Target, the Ner winged helix-turn-helix DNA-binding domain-containing protein from bacteria: MDKCQVVDIPSDLEKKREWIKYMLKIQGLSLAALGRKHKTSRQVVSTALYKPSPRWEHEIATALGMKPSEIWPERYDEEYEISLRHKEAS

Starting nanobody, numbered sequentially along its chain: QVQLQESGGGLVQAGGSLRLSCAASGRTDGIYSMGWFRQAPGTEREFVAAINLLIDTTYYADSVKGRFTISIDKAKNTVYLQMNSLKPEDTAVYYCAAFSRGSGRRIIIYWGQGTQVTVSS

This is the structural model for those sequences.
């Protein structure tokens, strides 16, 4: 059996949302559990999956051992964002 | 590269206790979470308990809450699972897991070899 498993973050937004939920789940976590830890609802925490939410991006990323910019480069990396939007004026 | 060495499994009567240990060695500086999973024959591997070092929080499966306690000795990079009030349903191979930050945008999950826990009625 393999003693090691490498897990990459999907670039497709819907797959990335599912990846986040799955990676939390396999560590015994969830968006709801993070909400309880910070005395807020699952819905508030889940906002980060759909739109910029710096605080909850931080809490989710930290729980996964990453920086927010590594999970959501499109929200933080200006050059990455520009390359994704080929039609945007430079 | 991280190596995980489990110990402490064995045969115990229902109501008894066992303490599992898992020592991490190698490049451990990226490890942010360690925990335990278990797998009985014919079932999927299930989460038991974990500690996340970055948010200083422990988590337990509902089936073990109140009976199992996870702890860590950071100086030894060793996680422990104290299992009390054991039931036959706890019989499984227990695997240590370490979640580590990989290069780039990835997470690496390391697994131990497993240690058998058998709880007889």

None of these binders was made or tested, and all structures and binding effects are predictions.

## Trial 1: F99W

The call for F99W in CDR3 was that predicted binding stayed flat. Tryptophan rested against the target's I26 and Q27, just as phenylalanine had, so the larger ring found no new partner. Target Q27 traded a hydrogen bond with binder Y32 for bonds with binder S33 and N52. The starting design remained the reference, the best so far.

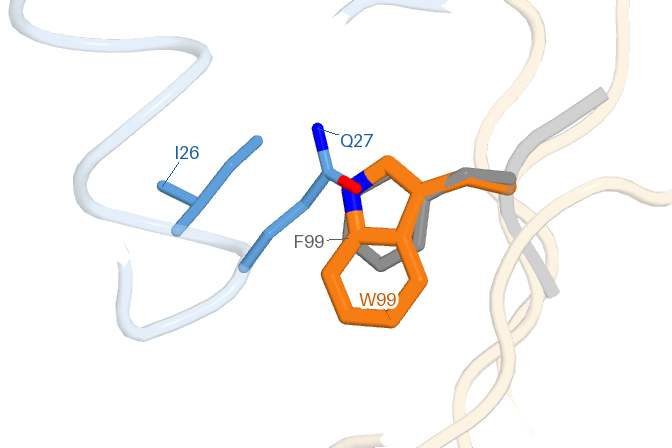
F99W beside target I26 and Q27, with the old side chain gray, the new one orange and the target's residues blue. Throughout, dashed lines are the polar contacts of just the one model drawn; the discussion ignores those that don't recur across predictions.

## Trial 2: I55L

The I55L variant, modelled with the target, was seemingly a stronger binder and became the reference. Both side chains at this CDR2 position lay against the target's helical T62 and A63, so the contacts did not explain the gain. Leucine branches farther from the backbone and may have fitted that surface better.

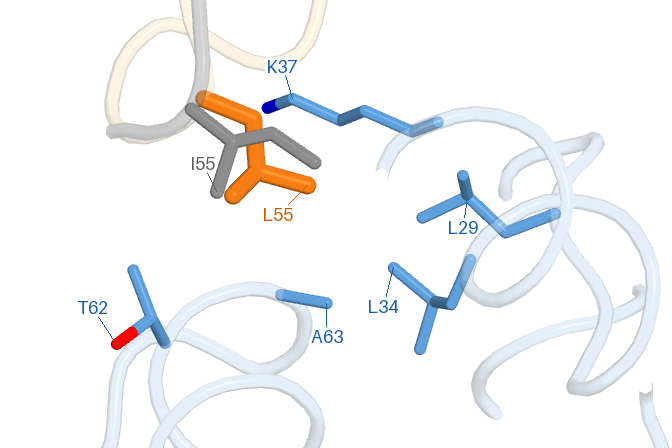
I55L with target L29, L34, K37, T62 and A63.

## Trial 3: L54S

With L54S, also in CDR2, predicted binding improved over the reference. Leucine had leaned on target G65, whereas serine sat against T62. A small polar residue may have suited this spot at the helix end better than a bulky hydrophobic one. The mutation was kept.

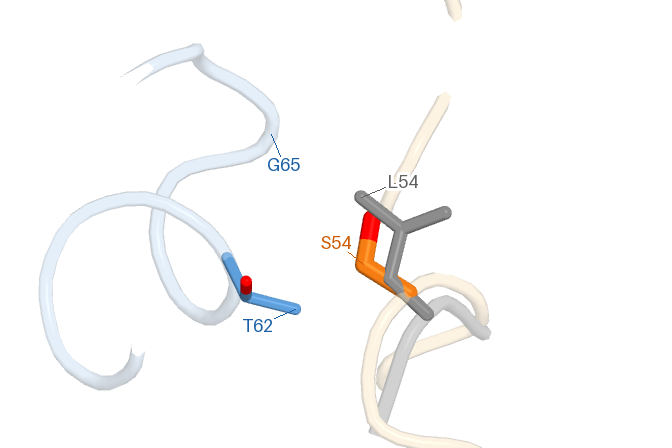
L54S with target T62 and G65.

## Trial 4: Y32H

The predicted outcome of Y32H in CDR1 was a large loss. Tyrosine had hydrogen-bonded to target Q27 and packed against Q27, L64 and G65. Histidine kept the last two and bonded to the L64 backbone, but lost Q27 entirely. Its smaller, more polar ring probably filled the site less well, and it was discarded.

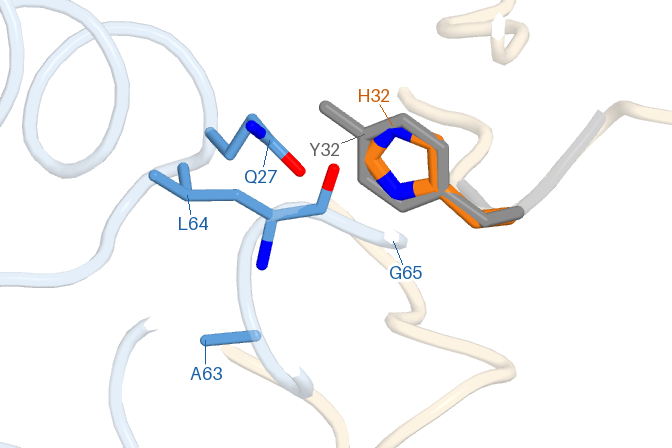
Y32H among target Q27, A63, L64 and G65.

## Trial 5: I107V

For I107V in CDR3, the call was that predicted binding went down. Valine preserved the backbone pairing with target V7 and the packing against W19 and M23, but no longer reached L64. Removing one carbon probably left this hydrophobic patch underfilled, and isoleucine stayed.

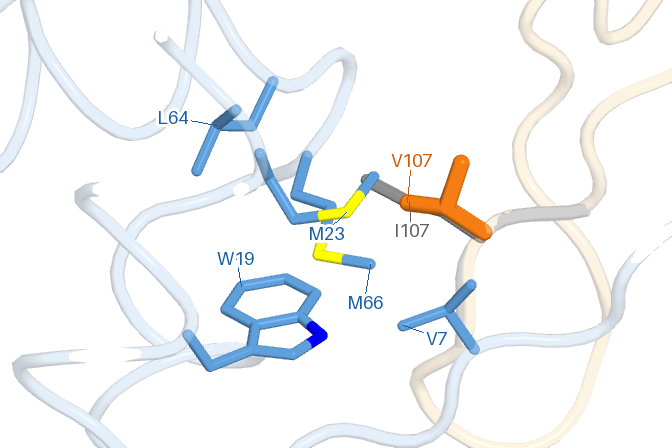
I107V with target V7, W19, M23, L64 and M66.

## Trial 6: Y32F

Modelled in the complex, Y32F appeared to bind more strongly and became the reference. Phenylalanine gave up the hydrogen bond to target Q27 but kept tyrosine's packing and added A63. Binder S33 and N52 now hydrogen-bonded to Q27 instead. Read alongside Y32H, this suggested that the site needed a large hydrophobic ring more than a polar group.

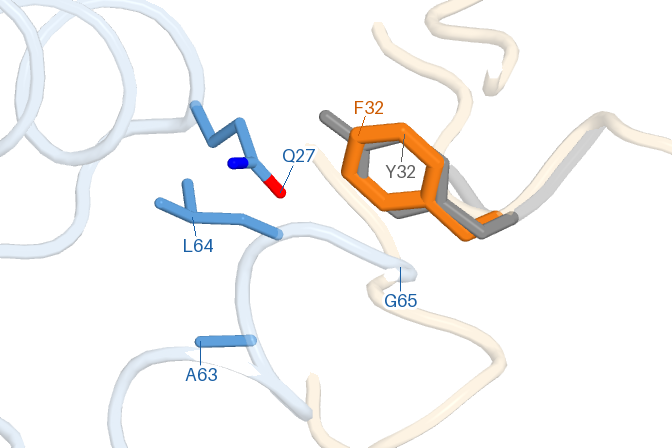
Y32F among target Q27, A63, L64 and G65.

## Trial 7: I109V

I109V in CDR3 weakened predicted binding relative to the reference. The backbone still paired with target Q5, but the shorter side chain lost touch with I26. A new contact between binder I108 and target V6 apparently did not compensate, and the mutation was dropped.

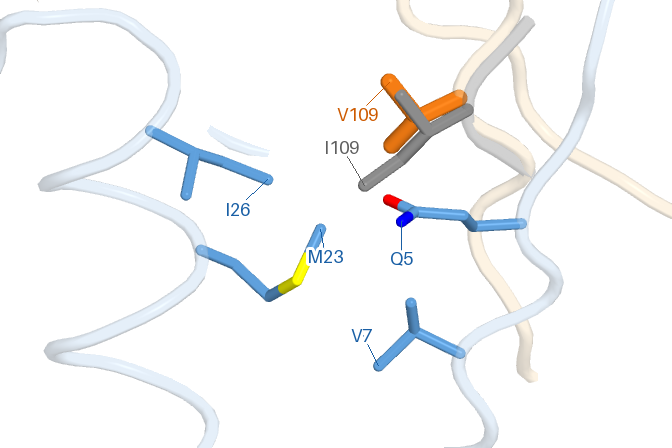
I109V with target Q5, V7, M23 and I26.

## Trial 8: I109L

For engagement of the target, I109L brought a large predicted loss. Leucine also held the backbone bond to target Q5, but it packed against V7 instead of I26. Since both replacements lost I26, isoleucine's length and branching together seemed to matter, and it was retained.

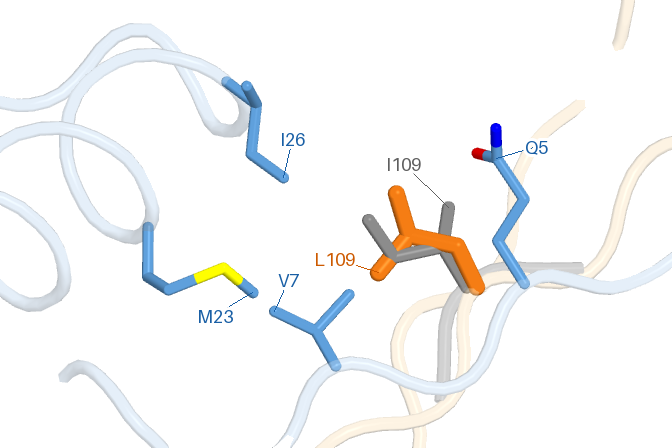
I109L with target Q5, V7, M23 and I26.

## Trial 9: Y59W

The call on Y59W in CDR2 was lower predicted binding. Tyrosine had covered the target's loop residues G28 and L29, while tryptophan touched L29 and A33. The bulkier ring may have been unable to settle close to the glycine. The reference was unchanged.

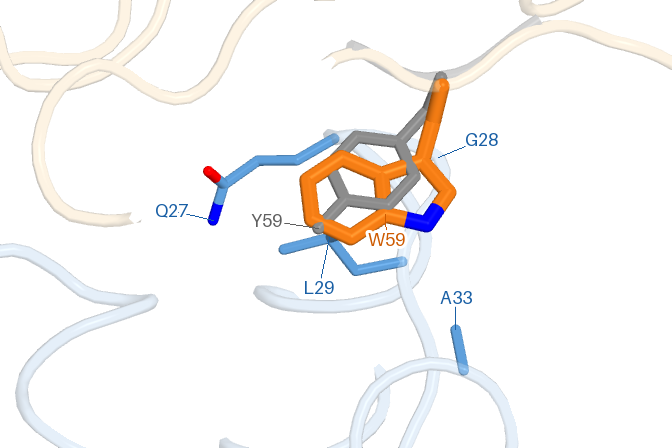
Y59W near target Q27, G28, L29 and A33.

## Trial 10: R105S

The R105S variant in CDR3 was modelled as a weaker binder and set aside. Serine kept the contacts with target I9 and the hydrogen bond to the E70 backbone, but lost the packing against P73. It also removed a positive charge near target K16, yet arginine's reach apparently outweighed any repulsion.

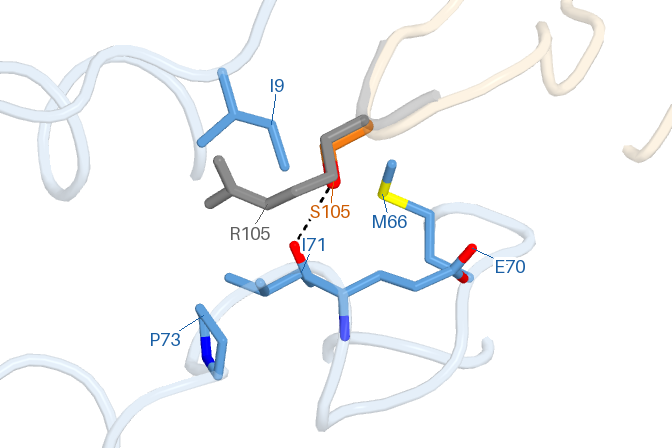
R105S with target I9, M66, E70, I71 and P73.

## Trial 11: L55N/R105L

With L55N/R105L, predicted binding deteriorated sharply and the nanobody shifted on the target. Binder L55, which in the reference touched target L29 as well as T62 and A63, gave way to an asparagine with no lasting contact. Leucine at 105 lost arginine's hold on target I9, E70 and P73 and only grazed T62, L64 and G65. Neither mutation could be blamed alone, and neither was kept.

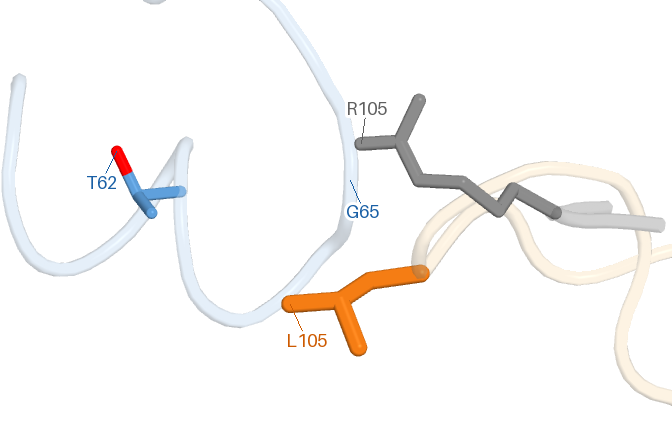
R105L near target T62 and G65, with the old binder laid onto the new pose.

## Trial 12: S54D

The computed outcome of S54D was a loss. Serine had sat against target T62, whereas aspartate only brushed T62 and G65. A carboxylate is costly to strip of water, and here it found no positive partner, which may explain the decline. Serine stayed in the reference.

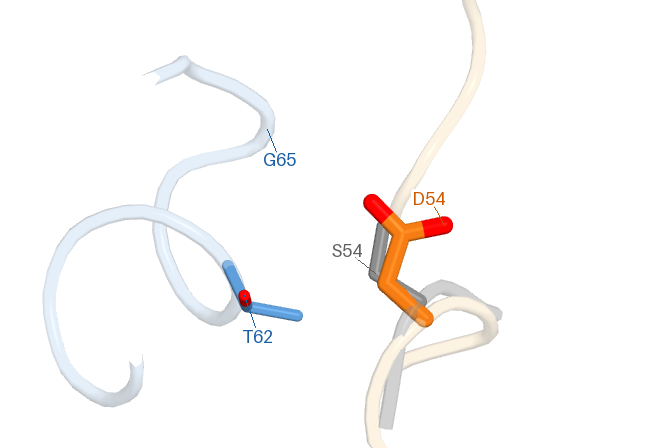
S54D with target T62 and G65.

## Trial 13: L55I

For L55I, the call was a steep fall in predicted binding. The restored isoleucine lost leucine's contacts with target L29, T62 and A63 and made only faint contact with G28. This agreed with the second trial in favoring leucine, though the gap was wider now that binder positions 32 and 54 had changed. Leucine was retained.

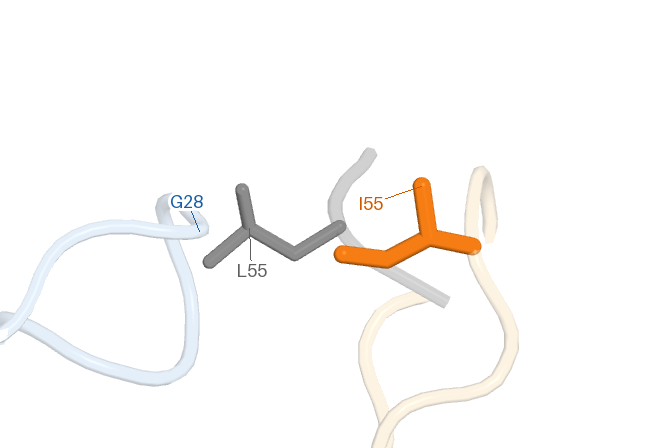
L55I near target G28, with the old binder laid onto the new pose.

## Trial 14: R106I

In the model, the CDR3 variant R106I looked like a much weaker binder. Arginine had packed along target V6 and D8 and formed a salt bridge with D8, while isoleucine kept only V6. Losing the charge pair was the likely cost, and the mutation was rejected.

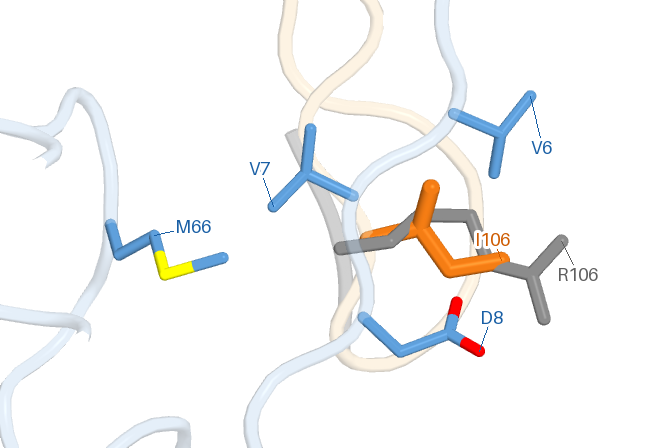
R106I with target V6, V7, D8 and M66.

## Trial 15: S54N/Y59S

With S54N/Y59S, predicted binding improved, and the pair entered the reference. Asparagine stayed against target T62 and added a hydrogen bond to its backbone. Serine at 59 gave up target L29 but stayed against G28 and bonded to its backbone. Both bonds plausibly helped, although neither mutation was tried alone.

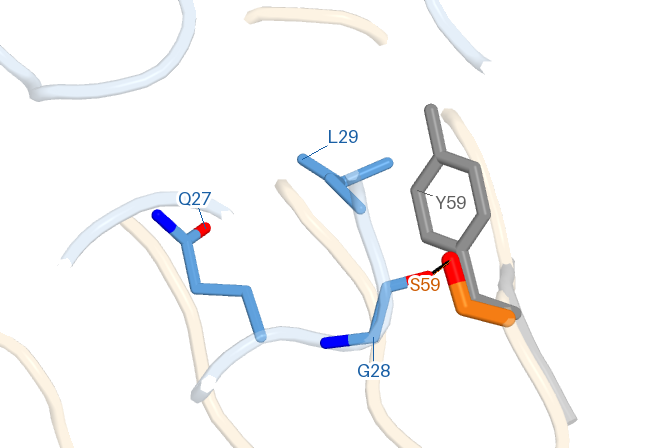
Y59S beside target Q27, G28 and L29.

## Trial 16: F99P

The predicted outcome of F99P was essentially no change. Proline lost phenylalanine's packing against target Q27 and scarcely reached I26. Elsewhere, binder R101 gained contacts with target G65 while binder R105 lost its hold on P73, so gains and losses may have cancelled. The reference kept phenylalanine.

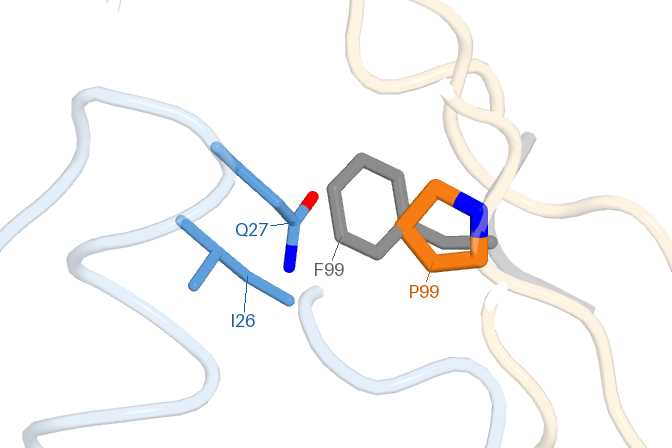
F99P beside target I26 and Q27.

## What the predictions favor

The best design carried Y32F/L54N/I55L/Y59S, had a confidently modelled interface and was predicted to bind far better than the start.

Its sequence: QVQLQESGGGLVQAGGSLRLSCAASGRTDGIFSMGWFRQAPGTEREFVAAINLNLDTTSYADSVKGRFTISIDKAKNTVYLQMNSLKPEDTAVYYCAAFSRGSGRRIIIYWGQGTQVTVSS

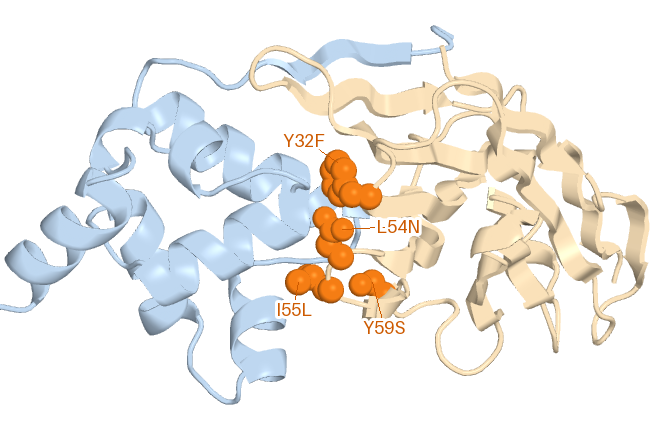
The final complex, with the target pale blue, the binder pale orange and side chains that differ from the start as orange spheres.

The predictions favored a CDR3 that paired its backbone with the target's N-terminal stretch, joining binder positions 105, 107, 109 and 111 to target I9, V7, Q5 and K3. Along it, they preferred isoleucine at 107 against target W19, M23 and L64, and isoleucine at 109 against I26. Arginine suited 105, where it reached target P73, and 106, where it paired with D8.

Around target T62 to G65, they favored a hydrophobic aromatic ring at binder position 32 and leucine at 55. Position 54 did best with a small, neutral polar residue. Asparagine there and serine at 59, supported only as a pair, hydrogen-bonded to the backbones of target T62 and G28. Position 99 tolerated very different side chains.

The changes to avoid, by these predictions, were shortening or reshaping the binder's isoleucines at 107 and 109, replacing its arginines at 105 and 106, and placing histidine at 32, aspartate at 54, isoleucine at 55 or tryptophan at 59.